# Mutating a minibinder against a DUF2247 family protein

The target was a DUF2247 family protein from Eubacteriales.

Target sequence: MNTLNILLPYEYASEIVKLNWRDILFAIEQRFMTPDAAIDHAVAVVNQVANPPKAAVELACLLKGESIHPYIEELVNEEVDDNNDSASEKIMFLTLNWVYNHKASYTEPLEIVEIIYADFNYPEEIASFVRYMPSEQPPLASLELNRERLYRNWKEYLDRKAQSWK

Starting binder sequence: MSFFEEAIEELEELLKEVKEKIKNPEIKDYLIEEISKFIEVIKSLKKSKNGKPFEGQPQKMYRKARSLFEKYLSQQKQ

The two are predicted to dock like this:
Amino acid sequence: MNTLNILLPYEYASEIVKLNWRDILFAIEQRFMTPDAAIDHAVAVVNQVANPPKAAVELACLLKGESIHPYIEELVNEEVDDNNDSASEKIMFLTLNWVYNHKASYTEPLEIVEIIYADFNYPEEIASFVRYMPSEQPPLASLELNRERLYRNWKEYLDRKAQSWK
Amino acid sequence: MSFFEEAIEELEELLKEVKEKIKNPEIKDYLIEEISKFIEVIKSLKKSKNGKPFEGQPQKMYRKARSLFEKYLSQQKQ
């Protein structure tokens, strides 16, 4: 699922997207976050919510490296499904946003997009900025112009998704 | 003194011990961070109207933090 071994810091993710317990568990299971992210989220919940669930309090009381699964499983099981965006959609967005903001760290950021596309099972939602996918628009005059359009489509996706979660 | 207040005092004293006795800056920063998070959590539970079911947690948290510190202090002797 995470071919590139990109780790998303909890603070980075939580400041951009509202994460529920199902999202945290998905990210941990797919190796986008360490188990410590569950503890970090539990601390945030305890600090923000007047009557936090017992399992969240117990989770917030753990040290790094202690088993989180008994607590997070309970929290996920009790969580109401509000049918907003899926955990996969949130984590894919956060990963693409991370790479976009760190483009200088990659020799070819568009290759990284191709790997993310495959890792998330080829979602149509991002196909417009995957280099090897057919464009619905006519080719532009040069390789560089077509490449610039891919980066523009990528940014447009990020802006649209960020706005949809506000 | 409540269980929450006792644990906060014990953890604040443990922070002083970490700053004084742990020489490796990465381990020192890690322990300070963990202990400070525990103090924050205990303060939040103390303020909660429903904090009474959690009165046993502060002593457990202190014991965990103390044990972790003693582990790293012991390793530092090597």

All structures and binding outcomes described here were predicted by a model, and none was measured.

## F54T and L68A

The F54T/L68A mutant was a far poorer predicted binder than the starting design, which served as the baseline. Phe54 and Leu68, in the binder's third helix, had rested against target Lys54 and Val57 and against target Leu63, respectively. Neither smaller replacement kept a steady contact and the binder shifted, suggesting that nonpolar bulk helped to seat it.

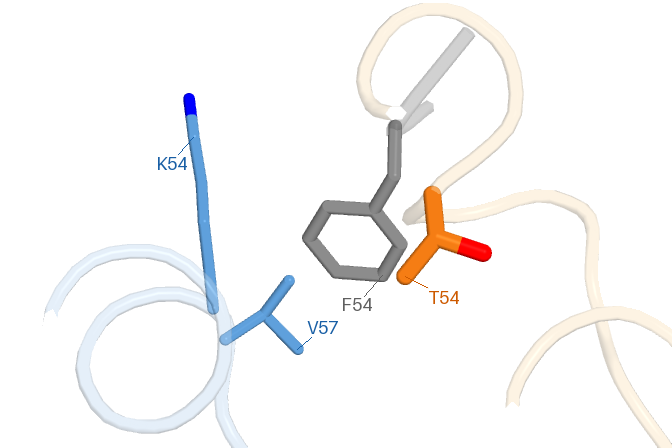
F54T beside target Lys54 and Val57, with the old side chain gray, the new one orange and target residues blue. Here and below, any dashes link polar atoms that lie close in one sampled model; the text goes by what most predictions agree on, which may be fewer bonds.

## E34R and L45F

Combining E34R with L45F, both in the second helix, was predicted to weaken binding greatly. Binder Glu34 had lain against target Leu63 and Lys64, hydrogen-bonding to the latter's backbone, while Leu45 touched target Val57. The model could not place the mutant reliably, leaving the cause open.

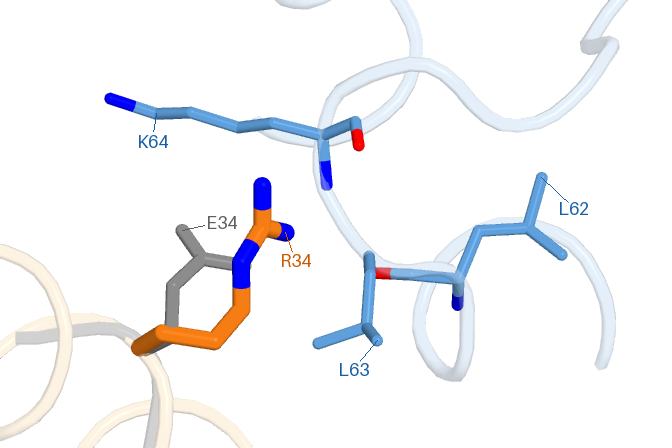
E34R overlaid on the earlier pose, with target Leu62, Leu63 and Lys64.

## E34F and E40H

The mutant carrying E34F and E40H was much inferior by the score. Binder His40 preserved the glutamate's hydrogen bond to target Asn47. Phe34 still met target Leu63 but, lacking a polar group, lost the bond to target Lys64. Nearby, binder Phe38 left target Leu62 and Leu63, possibly displaced by the added ring.

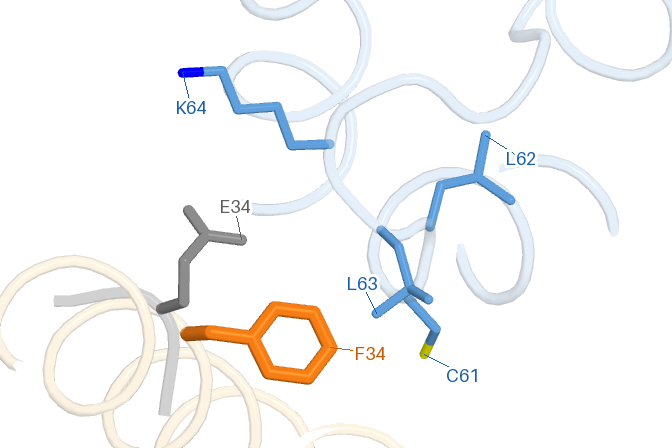
E34F with target Cys61, Leu62, Leu63 and Lys64.

## K37Y and Q57L

Together, K37Y and Q57L were predicted to be highly damaging. Binder Lys37 had formed a salt bridge with target Asp40, and Gln57 had leaned on target Cys61. The mutations removed a charge and an amide, but no dependable complex emerged to show which mattered.

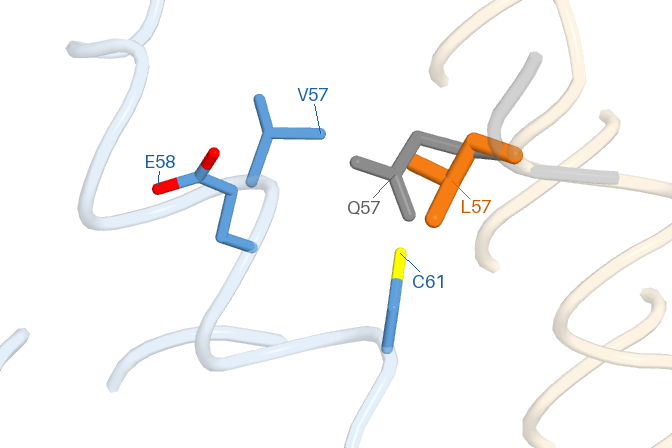
Q57L overlaid on the earlier pose, with target Val57, Glu58 and Cys61.

## E40K and L45F

With E40K and L45F, the binder was far less likely to bind, by the model. Phe45 extended the leucine's contact with target Val57 to Val46 and Cys61, whereas binder Lys40 lost the hydrogen bond to target Asn47. The wider nonpolar contact apparently failed to compensate, or was itself a poor fit.

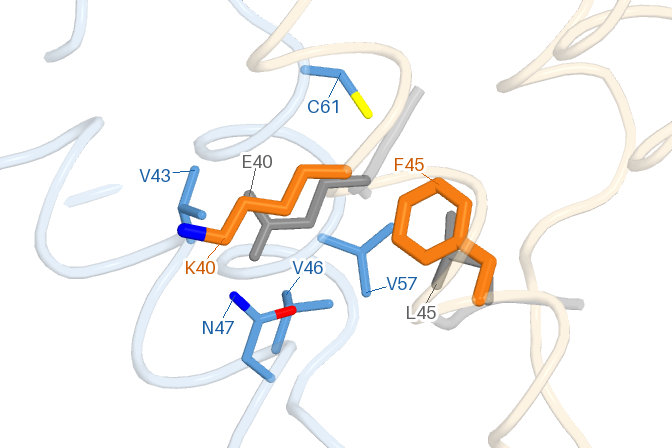
L45F and E40K with target Val46, Asn47, Val57 and Cys61.

## N50H and K64A

The N50H/K64A mutant was a much poorer predicted binder. Asn50, in a binder loop, had hydrogen-bonded to target Asn51. Binder Lys64 had bonded to the backbone of target Cys61, lain along Leu63 and paired with Glu66. Alanine offers neither that reach nor that charge, a plausible reason why no reliable pose was found.

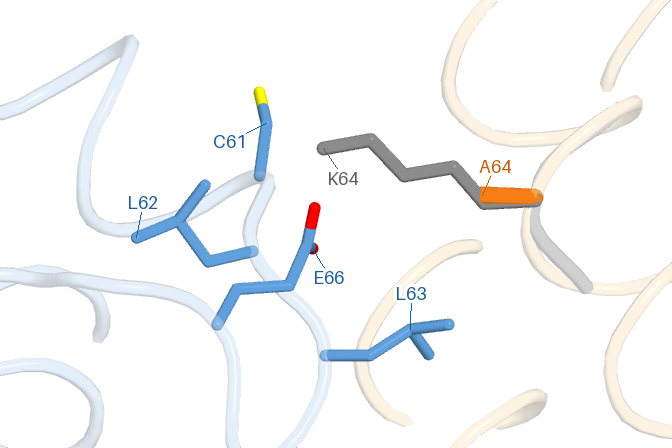
K64A overlaid on the earlier pose, with target Cys61, Leu63 and Glu66.

## F38V and S44G

F38V with S44G was predicted to weaken binding severely. The ring of binder Phe38 had covered target Cys61, Leu62 and Leu63, while Ser44 touched target Val46 and hydrogen-bonded to Asn47. The mutant's placement was uncertain. Both side chains shrank, and glycine may also have loosened the second helix.

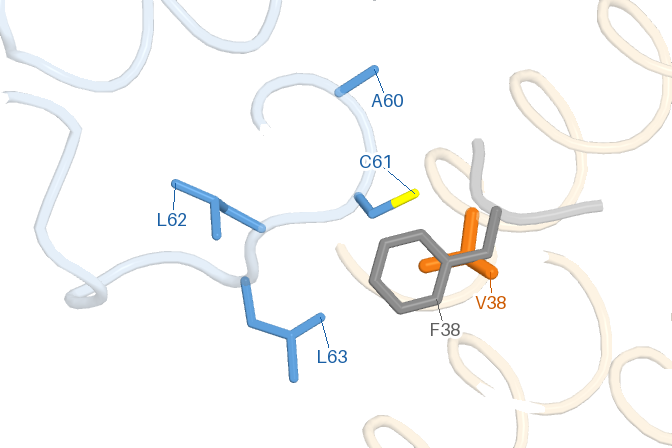
F38V with target Ala60, Cys61, Leu62 and Leu63.

## E34K and S48N

By the score, the E34K/S48N mutant was far inferior. The binder moved, with Lys34 now bonding to the backbone of target Cys61 and pairing with Glu66. Loop residue Asn48 bonded to the backbone of target Val46 and Asn47, where serine had reached Ala50. These gains came with the loss of binder Lys37's salt bridge and part of Phe38's packing.

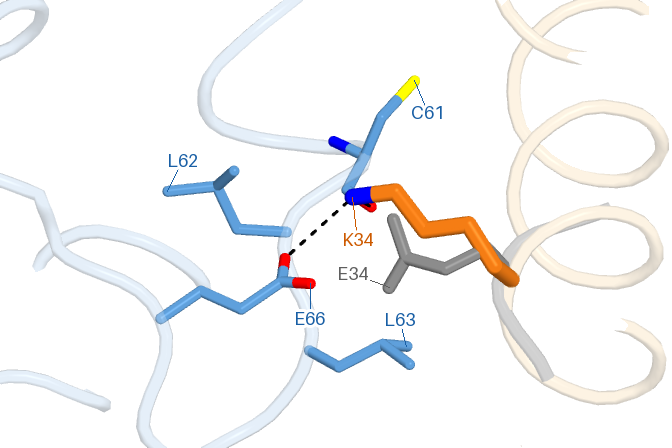
E34K with target Cys61, Leu63 and Glu66, the old binder overlaid on the new pose.

## V41L and K64A

Pairing V41L with K64A made binding much less likely, by the model. Binder Val41 had fitted against target Val43 and Ala60, where leucine may have been too long. However, the binder also gave up Lys64 again, and without a trustworthy pose the effects could not be separated.

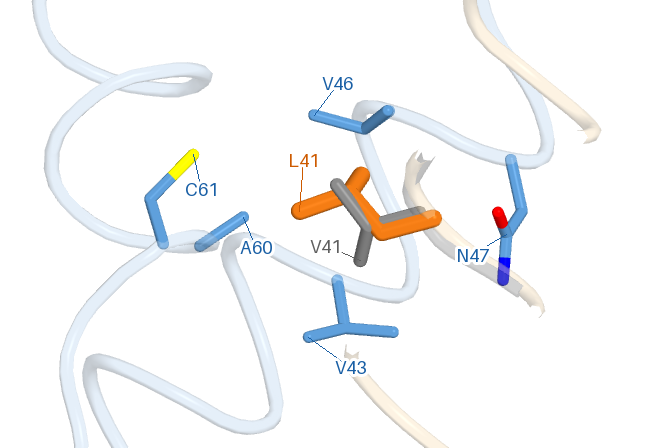
V41L overlaid on the earlier pose, with target Val43 and Ala60.

## N50E and F54Y

The combination of N50E and F54Y was predicted to be strongly damaging. Binder Tyr54 stayed on target Val57 and added a hydrogen bond to the backbone of Pro52, but Glu50 lost the asparagine's bond to target Asn51. Farther away, binder Lys37 parted from target Asp40. The new hydrogen bond evidently did not outweigh the losses.

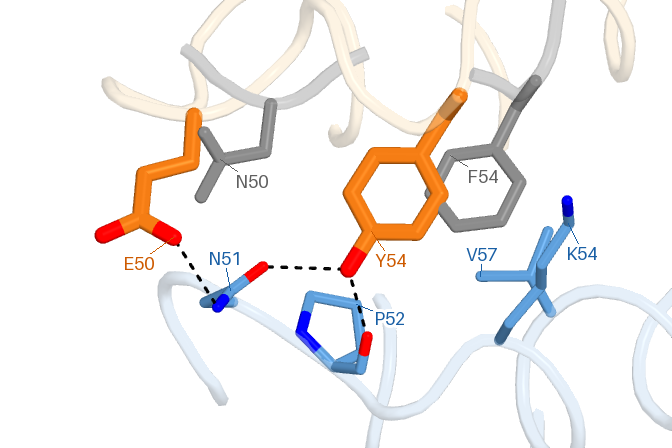
F54Y and N50E with target Asn51, Pro52, Lys54 and Val57.

## K37R and K64M

The K37R/K64M mutant was a far poorer predicted binder and could not be positioned with confidence. Arginine retained the charge at binder position 37. Methionine resembled binder Lys64 in length but lacked the ammonium group that had engaged target Cys61 and Glu66, making it the likelier culprit. The starting design remained the baseline.

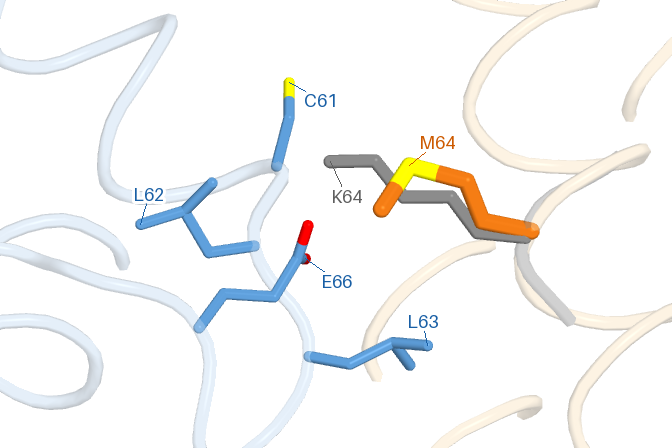
K64M overlaid on the earlier pose, with target Cys61, Leu63 and Glu66.

## K37R and Q57Y

K37R with Q57Y was predicted to strengthen binding, and this mutant became the baseline. Binder Arg37 traded the salt bridge to target Asp40 for packing against Ile39 and Val43 and hydrogen bonds to the backbone of Ala60 and Leu62. Its broad guanidinium group is well suited to bridging carbonyls.

Binder Tyr57 spread beyond the glutamine's contact with target Cys61 to Val57 and Glu58, also hydrogen-bonding to Glu58. Either mutation could have supplied the gain. The presence of Arg37 here also reinforced the suspicion that K64M had harmed the preceding mutant.

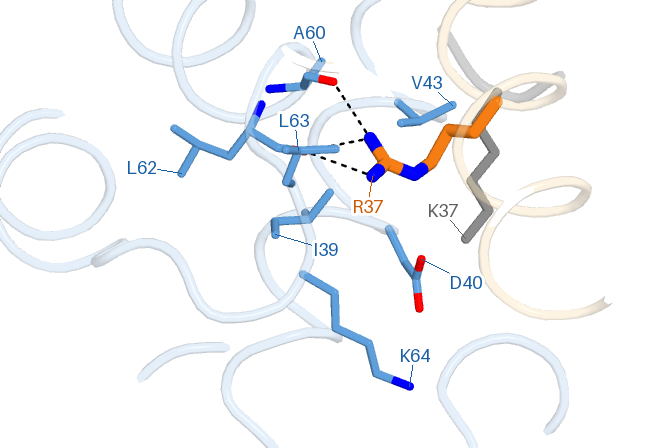
K37R with target Ile39, Asp40, Val43, Ala60 and Leu62.

## F38Y and K64R

Adding F38Y and K64R gave a mutant that was inferior by the score. Binder Arg64 kept the contacts with target Leu63 and Glu66 but lost the bond to the Cys61 backbone. Tyr38 now bonded to that backbone, while giving up target Leu62. Binder Val41 also left target Val43 and Ala60, suggesting that these conservative changes disturbed a close fit.

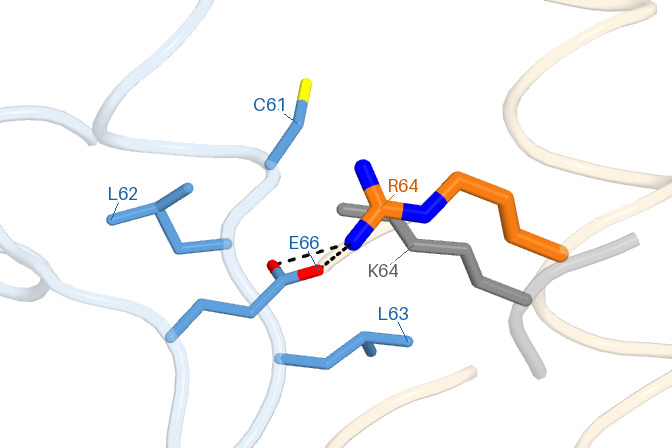
K64R with target Cys61, Leu62, Leu63 and Glu66.

## R37I and F38Y

Introducing R37I and F38Y made the binder far less likely to bind, by the model, and no credible pose resulted. Isoleucine could not reproduce binder Arg37's hydrogen bonds to target Ala60 and Leu62. Since F38Y had previously been compatible with a defined complex, losing the arginine probably contributed.

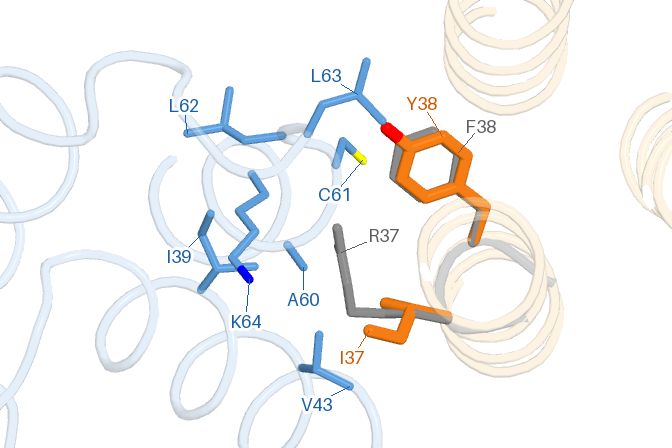
R37I and F38Y overlaid on the earlier pose, with target Ile39, Val43, Ala60, Cys61 and Leu62.

## E34V and F54Y

E34V and F54Y were together predicted to be advantageous, and both were carried into the baseline. Binder Tyr54 kept the contact with target Val57, packed against Pro52 and bonded to its backbone. Val34 offered a compact nonpolar partner for target Leu63, while binder Tyr30 took over the glutamate's bond to the backbone of target Lys64. Binder Lys60 gained a salt bridge to target Glu58, although Phe38 and Val41 lost some packing.

F54Y had fared badly alongside N50E, so its value appeared to depend on the accompanying residues.

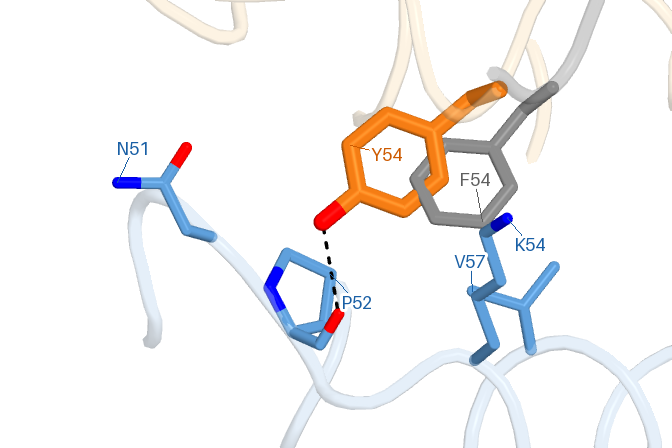
F54Y with target Asn51, Pro52, Lys54 and Val57.

## P53G and Y54Q

The P53G/Y54Q mutant was a poorer predicted binder than the new baseline. Binder Pro53 had only grazed target Lys54, whereas Tyr54 had engaged target Pro52 and Val57. Neither replacement held a steady contact, and binder Lys60 lost its salt bridge. As with threonine, a polar side chain at position 54 seemed a poor substitute for a ring.

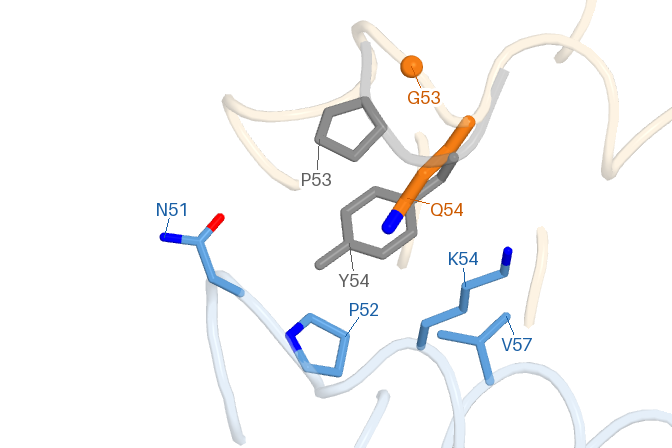
Y54Q and P53G with target Pro52, Lys54 and Val57.

## P53E and Y54F

P53E with Y54F was predicted to be tolerated, with little net change, and the baseline was kept. Binder Glu53 had no lasting partner. Phe54 lost the bond to target Pro52 but packed against target Lys54 and Val57, and the binder's loop gained contacts with target Ala50 and Pro52. The ring therefore seemed more important than its hydroxyl.

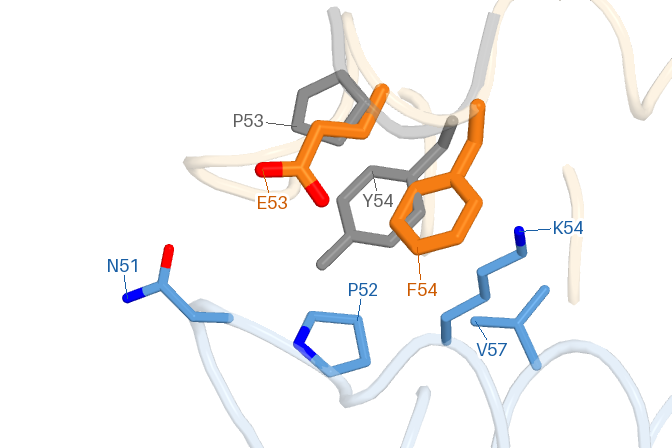
Y54F and P53E with target Pro52, Lys54 and Val57.

## Y57V and L68I

Y57V combined with L68I was predicted to weaken binding. Binder Ile68 still met target Leu63, as leucine had. The valine at binder position 57 touched target Val57 but lost the tyrosine's packing and hydrogen bond with Glu58, the more evident explanation for the decline.

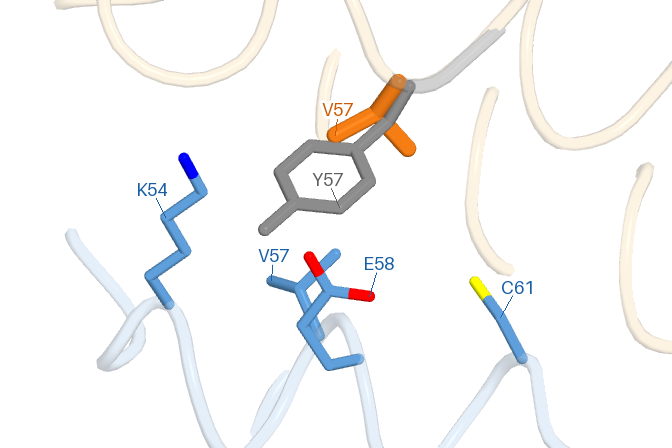
Y57V with target Lys54, Val57, Glu58 and Cys61.

## What the target wants from a binder

The best design carried E34V, K37R, F54Y and Q57Y. It was a better predicted binder than the starting design, with a confidently modelled interface.

Final binder sequence: MSFFEEAIEELEELLKEVKEKIKNPEIKDYLIEVISRFIEVIKSLKKSKNGKPYEGYPQKMYRKARSLFEKYLSQQKQ

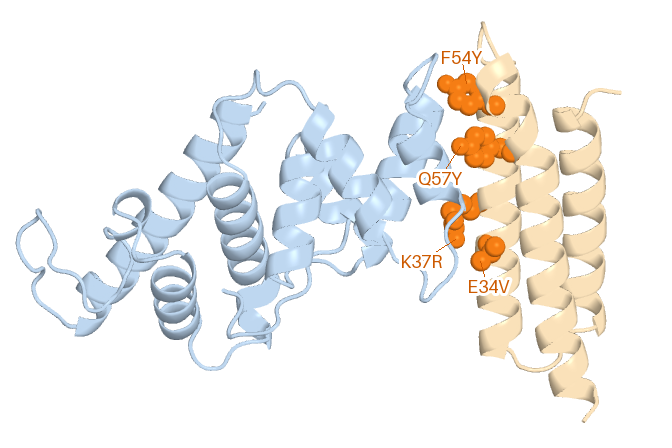
The final complex, with the target pale blue, the binder pale orange and the mutated side chains as orange spheres.

The predictions favored long, positively charged side chains that reached the target's backbone: binder Arg37 at target Ala60 and Leu62, and binder Lys64 at target Cys61, with a salt bridge to Glu66. They also favored aromatic rings on the third helix, with tyrosine or phenylalanine at binder position 54 over target Val57, and tyrosine at 57 beside target Glu58.

Around these, the preferred design kept nonpolar side chains, with binder Val34 and Leu68 on target Leu63, Phe38 and Met61 on target Cys61, and Leu45 on target Val46 and Val57. Binder Glu40 and Ser44 supplied hydrogen bonds to target Asn47.

The predictions disfavored replacing binder Lys64, losing the charge at 37, giving up the rings at 54 or 57, altering Phe38, and placing phenylalanine at 45 or a bulky or positive residue at 34. Because every mutant carried paired mutations, these preferences for individual positions remained inferences.